User: The target is methyltransferase type 11: MNLEIFKTNVETQEQANYLLRLLQHCISDCPISFDLQDSNRILRVHTNREISEVVCSLFVKQGFHCQKL

The starting antibody Fv is: VH: EVQLVQSGAEVKKPGSSVKVSCKASGGTFSDYDISWVRQAPGQGLEWMGVIFPAVGLTNYAQKFQGRVTITADESTSTAYMELSSLRSEDTAVYYCARMKMGSGDDGRAYWGQGTLVTVSS VL: NFMLTQPHSVSESPGKTVTISCTRSSGDIGFGYVQWYQQRPGSAPTTVIYENNKRASGVPDRFSGSIDSSSNSASLTISGLKTEDEADYYCQSFDILDIAYVFGGGTKLTVL

The predicted pose of the binder on its target:
Amino acid sequence: MNLEIFKTNVETQEQANYLLRLLQHCISDCPISFDLQDSNRILRVHTNREISEVVCSLFVKQGFHCQKL
Amino acid sequence: EVQLVQSGAEVKKPGSSVKVSCKASGGTFSDYDISWVRQAPGQGLEWMGVIFPAVGLTNYAQKFQGRVTITADESTSTAYMELSSLRSEDTAVYYCARMKMGSGDDGRAYWGQGTLVTVSS
Amino acid sequence: NFMLTQPHSVSESPGKTVTISCTRSSGDIGFGYVQWYQQRPGSAPTTVIYENNKRASGVPDRFSGSIDSSSNSASLTISGLKTEDEADYYCQSFDILDIAYVFGGGTKLTVL
């Protein structure tokens, strides 16, 4: 399991929940969390797969910004 | 327990519209994603679109873009699918379904009982 | 969107094992959990397998699901076939980039 961390511009818990529901269609067995209290609105994903391209492509298609840290 | 109950069967003329309702009970309605799936006689399942009530976002299959409108009313826990410019090939059973997405339950999709819409002149 | 392709029909004798395939046309089968639904005539579909290989509550353990990255496909396997297993079976996945649910064409299972 590797920890992948992303900086985002997600603002609300409803937006975060929506994006998590979408991601859980392919990585629901991996711990995923948003920290909206962090100024960078951090997304944390624990996974054995390289998912940064899928995550960032999803966020951009949904109108959000996403940068792997 | 999640249950989805749909409105009754309808007979429509070509060129008209139909609006099918899907009332949800159990769980928190704003956490649902509600899809509409149809099945023409003797045919397979055809996904039409989805609504995410918590964020008010919808997405439609390209085939139905411009003819389908999916809405939700959180105060009544009811989703709606309206299909316009009906043709005879729109004769089908229309299902609403909550597609399971996430941890904490048994992962099953929950389906309404289906609504037969017949389009005939 | 990608497509999911299933055989139109399969048949096998009671007590035997059948496998129904579900091939994804583009993108990796592993980037969208596969569900399997059973549908009897006149009824709404019901879930038998979710998230590739998990049985829904109440589904007998003779139903199993798997995915295979090399063939880019999912499989539903039913062992110890019973006559009550006669039904239509659909695979379903999710296109995360286009926000679309994708169904296979369905497979009619006959138990002879």

All structures and binding effects here are computed estimates, untested by experiment.

With each chain numbered sequentially, what is the expected effect of VL I96→Y on binding?

Model: It is expected to diminish binding. In CDR-L3, isoleucine rests against target L22, L23 and L58. Tyrosine keeps L58 but trades the others for C26 and V54, while VL L97 loses target L58. The larger ring may fit this leucine patch poorly.

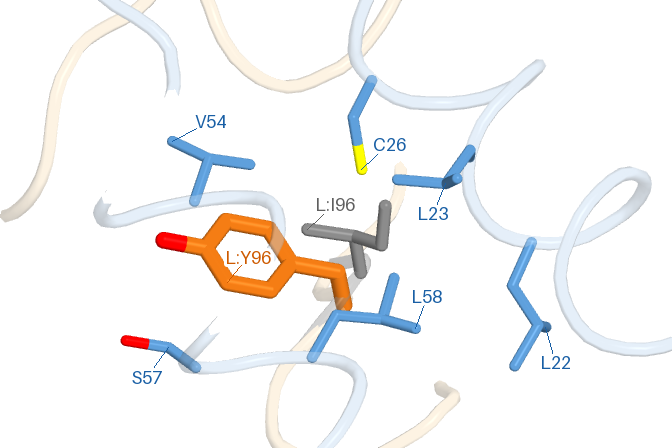
VL I96→Y near target L22, L23, C26, V54 and L58, with the old side chain gray, the new orange and target residues blue. Here and below, any dashes link polar atoms that lie close in one sampled model; some don't hold up in repeat predictions, and the text doesn't count them.

User: Would the VL Y33→N mutant outcompete the incumbent, our best design so far?

Model: Plausibly not; they are predicted to be evenly matched, so tyrosine stays. In CDR-L1, it lies across target Q24, H25, C26 and S28. Asparagine covers only H25 and loses a hydrogen bond to D29, but adds bonds to the Q24 and H25 backbone. Those may offset the lost surface.

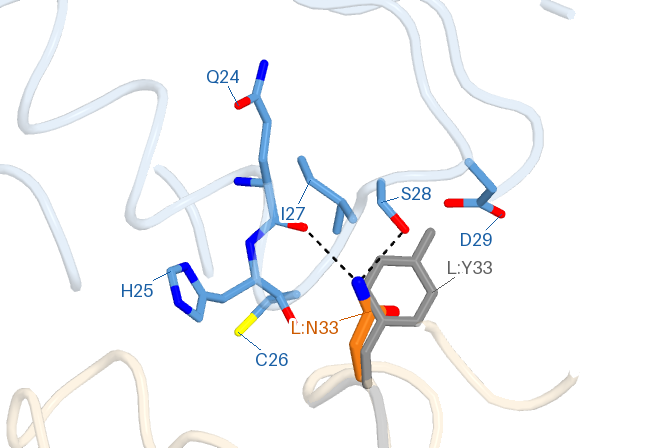
VL Y33→N beside target Q24 through D29.

User: Does VH F52→Y strengthen or weaken the complex?

Model: It does neither in the predictions and is dropped. Either ring in CDR-H2 sits against target Y18 and L22, and the added hydroxyl finds no evident partner.

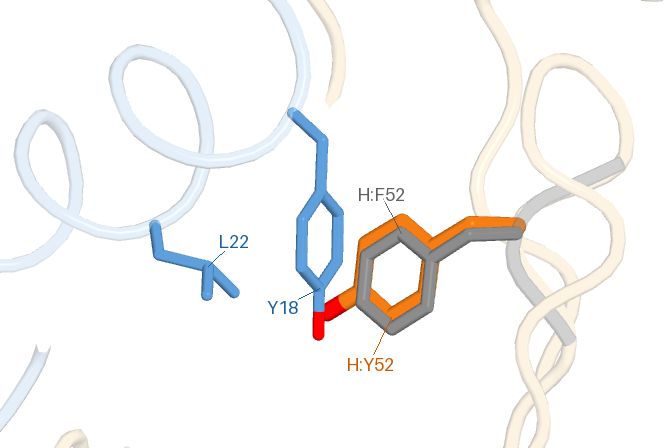
VH F52→Y with target Y18 and L22.

User: Would VL Y33→I, VL F94→L and VL I99→V together be a step backward?

Model: Yes, predicted binding worsens. VL I33 cannot make tyrosine's side-chain hydrogen bonds to target S28 and D29. In CDR-L3, VL L94 keeps target H25 but loses L22, which VL V99 still touches. Either loss could matter, but the substitutions are not separated.

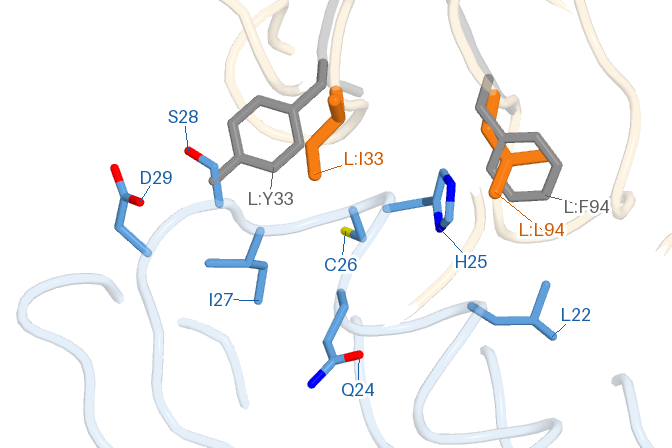
VL Y33→I and VL F94→L near target L22, H25, S28 and D29.

User: In short, how should VL F94→T affect binding?

Model: It is expected to diminish binding greatly. Phenylalanine spans target L22 and H25, whereas the mutant cannot be placed reliably on the target, so its contacts are unknown. A small polar side chain probably removes an important support.

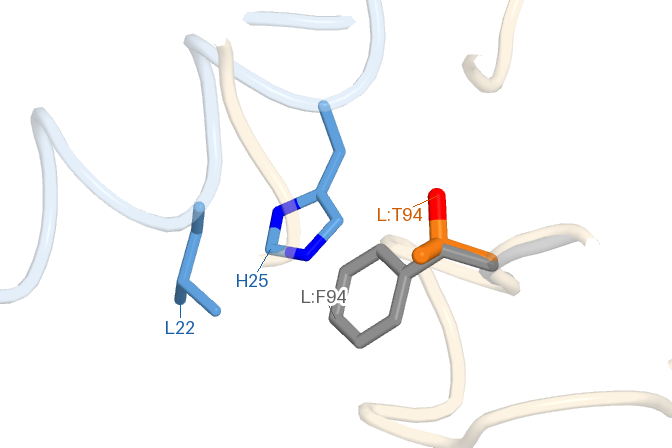
VL F94→T laid onto the earlier design's pose, with target L22 and H25.

User: Would the VH L57→R mutant outcompete the incumbent?

Model: Yes, it is predicted to, and it becomes the incumbent. Both side chains lean from CDR-H2 onto target Y18. Elsewhere, the salt bridge to target R21 passes from VH D31 to VH D33. Arginine's long stem can stand in for leucine, but these contacts do not clearly explain the gain.

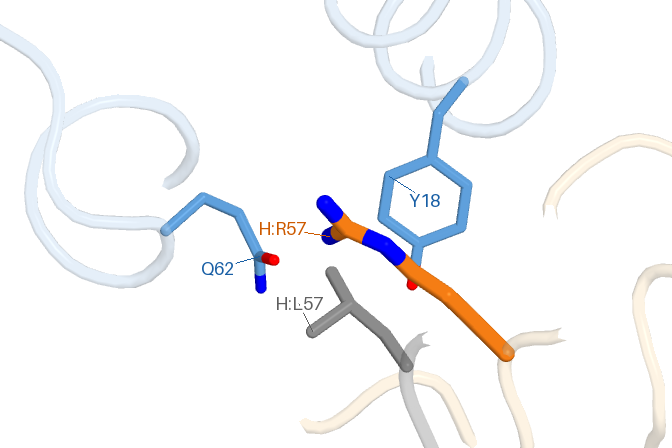
VH L57→R with target Y18 and Q62.

User: Does combining VH V55→Y, VH R57→Y and VL Y33→F strengthen or weaken the complex?

Model: Neither, as modeled, so the incumbent stays. VH Y55 extends beyond target Y18 to E14 and N17, and VH Y57 keeps target Y18. VL F33 loses the hydroxyl's bond to the target S28 backbone. VH D31 also loses its backbone bond to target R21, and VL F94 leaves target L22. Gains and losses may cancel.

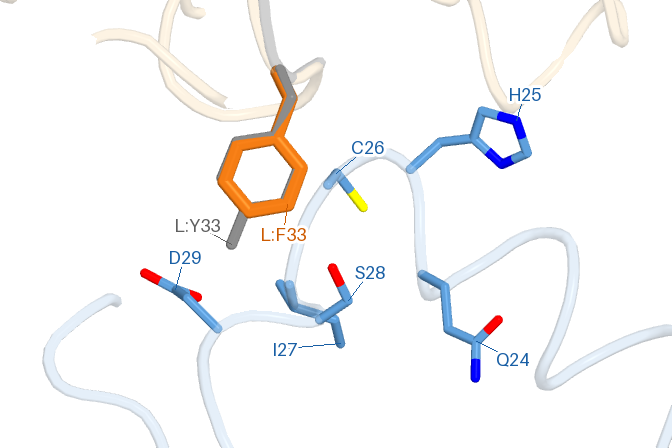
VL Y33→F beside target Q24 through D29.

User: Would VH G102→F be a step backward?

Model: No, the prediction is more like standing still, and the incumbent remains. This CDR-H3 glycine has no lasting contact, while phenylalanine reaches target R21 and H25. Touching more surface is apparently not enough.

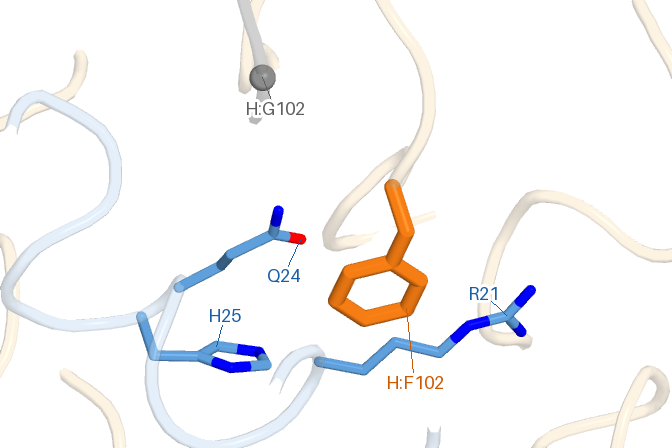
VH G102→F near target R21, Q24 and H25, with the old binder laid onto the new pose.

User: What is the expected effect of VL L97→E?

Model: It is expected to diminish binding. This CDR-L3 leucine lies against target S57 and L58. Glutamate exchanges that for a salt bridge with target K61, and VL I96 loses target L22. Although VH R57 gains hydrogen bonds to target Q62, the polar gains seem not to repay the lost hydrophobic contact.

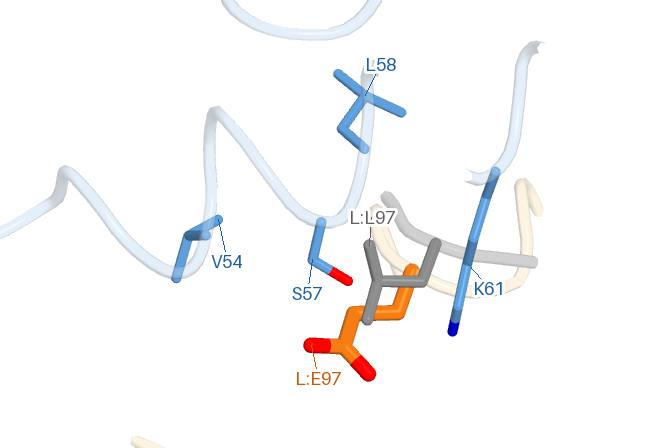
VL L97→E with target V54, S57, L58 and K61.

User: Would a mutant with VH G102→F, VL Y33→N and VL Y101→F outcompete the incumbent?

Model: Yes, the predictions suggest so, and all three carry forward. VH F102 meets target L20, R21 and Q24. VL N33 gives up target I27 and the S28 backbone, bonding instead to the Q24 backbone and S28 side chain. In CDR-L3, VL F101 still touches target H25 but loses its hydrogen bond. The first two substitutions are neutral singly, so the gain may come from the third or from the combination.

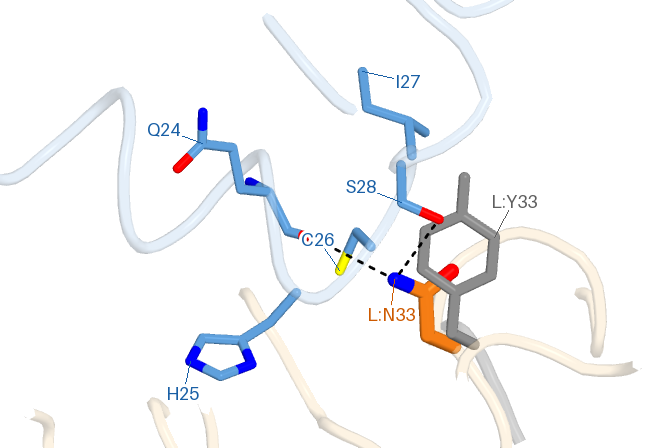
VL Y33→N beside target Q24 through S28.

User: Do VH K100→L, VL N52→G and VL D98→N together strengthen or weaken the complex?

Model: They strengthen the modeled complex, making a new incumbent. In CDR-H3, lysine touches target Q24 and H25, while leucine touches R21 and H25. Removing a positive charge near that arginine may help. VL position 52, in CDR-L2, has no stable contact either way, and VL N98 in CDR-L3 only grazes target K61, losing the salt bridge. No single substitution can take the credit.

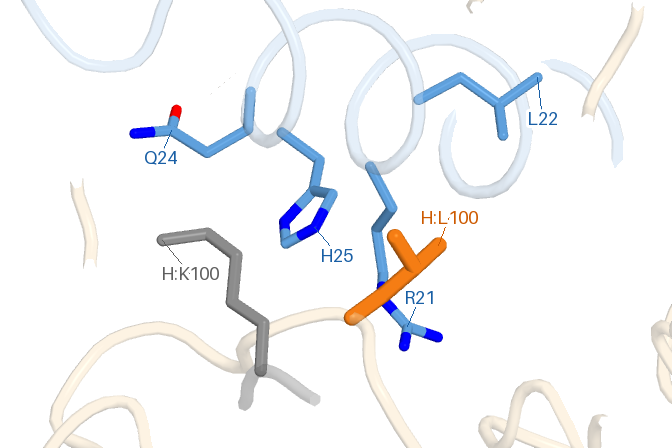
VH K100→L with target R21, L22, Q24 and H25.

User: Would VL F31→S be a step backward?

Model: Yes, computed binding worsens. The CDR-L1 ring nestles among target C26, I27, I51 and V54, a largely hydrophobic patch that serine scarcely reaches and probably leaves uncovered. VH R57 also loses its hydrogen bonds to target Q62.

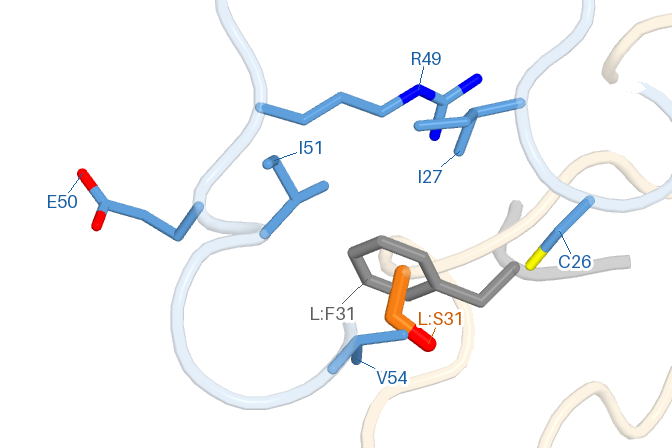
VL F31→S near target C26, I27, R49, I51 and V54.

User: Briefly, what should VL N33→Y do to binding?

Model: It is expected to diminish binding, so asparagine stays. Tyrosine touches target H25 and S28 but forfeits asparagine's side-chain bonds to S28 and the Q24 and H25 backbone. Since the two are level in the starting design, the preference seems to depend on the surrounding substitutions.

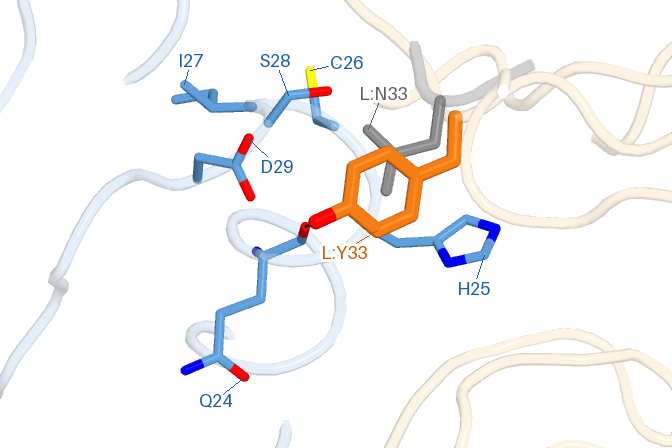
VL N33→Y beside target Q24 through D29.

User: Would a mutant with VH R57→K, VH L100→F and VL N33→Y outcompete the incumbent?

Model: No, it is predicted to lose. VH K57 keeps target Y18 but lacks arginine's bonds to Q62. VH F100 adds target L22, while VL Y33 again sacrifices asparagine's side-chain bonds. VH D31 and VH D33 also lose polar links to target R21. The tyrosine is unfavorable alone, so the other substitutions cannot be judged.

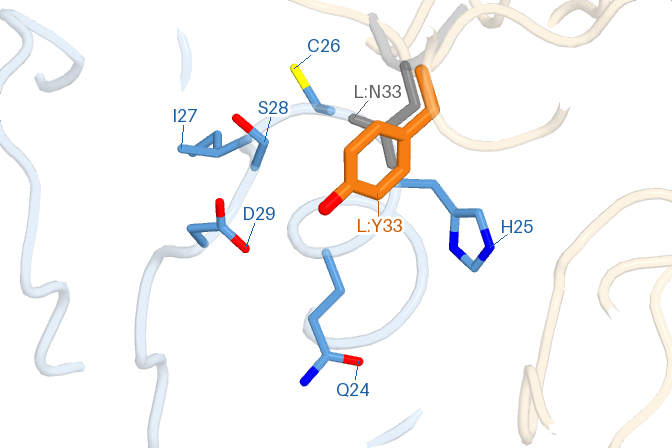
VL N33→Y within this combination, near target Q24, H25 and S28.

User: Does VH A109→P strengthen or weaken the complex?

Model: It is predicted to strengthen it, and is kept. Neither residue makes a steady target contact from this CDR-H3 position. However, VH M101 gains a backbone hydrogen bond to target H25 and settles against H25 and S28. Meanwhile VL G32 loses its backbone pairing with target C26, and VL N33 loses its pairing with target H25 and its bond to S28. Proline may act indirectly by shaping the loop.

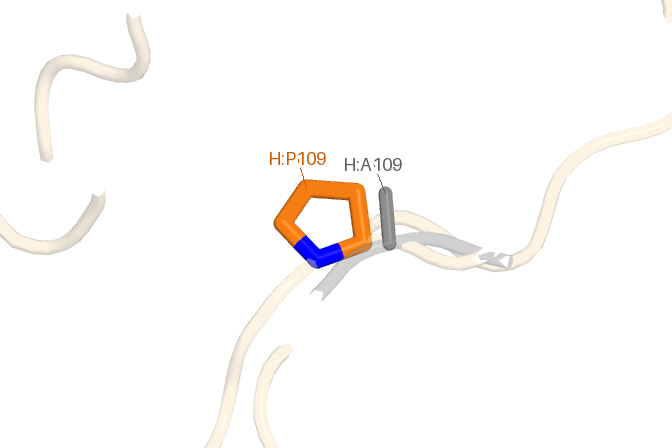
VH A109→P, with no target residue close enough to be drawn.

User: Which design is best overall?

Model: The present incumbent, predicted to bind far better than the start. It carries L57→R, K100→L, G102→F and A109→P in VH, and Y33→N, N52→G, D98→N and Y101→F in VL.

Its sequence is: VH: EVQLVQSGAEVKKPGSSVKVSCKASGGTFSDYDISWVRQAPGQGLEWMGVIFPAVGRTNYAQKFQGRVTITADESTSTAYMELSSLRSEDTAVYYCARMLMFSGDDGRPYWGQGTLVTVSS VL: NFMLTQPHSVSESPGKTVTISCTRSSGDIGFGNVQWYQQRPGSAPTTVIYEGNKRASGVPDRFSGSIDSSSNSASLTISGLKTEDEADYYCQSFDILNIAFVFGGGTKLTVL

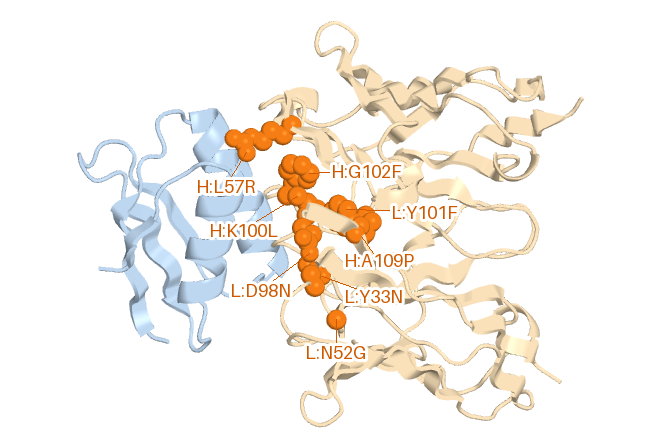
The whole final complex, with the target pale blue, the binder pale orange and side chains that differ from the start as orange spheres.

User: What does this target want from a binder?

Model: The predictions favor well-fitted hydrophobic side chains: aromatic VL F94 on target L22 and H25, aromatic VL F31 on target C26, I27 and V54, and aliphatic VL I96 and VL L97 around target L58. At VH 52, either phenylalanine or tyrosine covers target Y18 and L22.

Around that core, they favor arginine at VH 57, which can reach target Y18 and Q62, and, in the later designs, a hydrogen-bonding asparagine at VL 33 beside target H25. Proline is favored at VH 109, away from the contact surface, while leucine at VH 100 has support only as part of a combination.

They disfavor small polar replacements for VL F31 or VL F94, tyrosine at VL 96, and trading VL L97's hydrophobic contact for a salt bridge.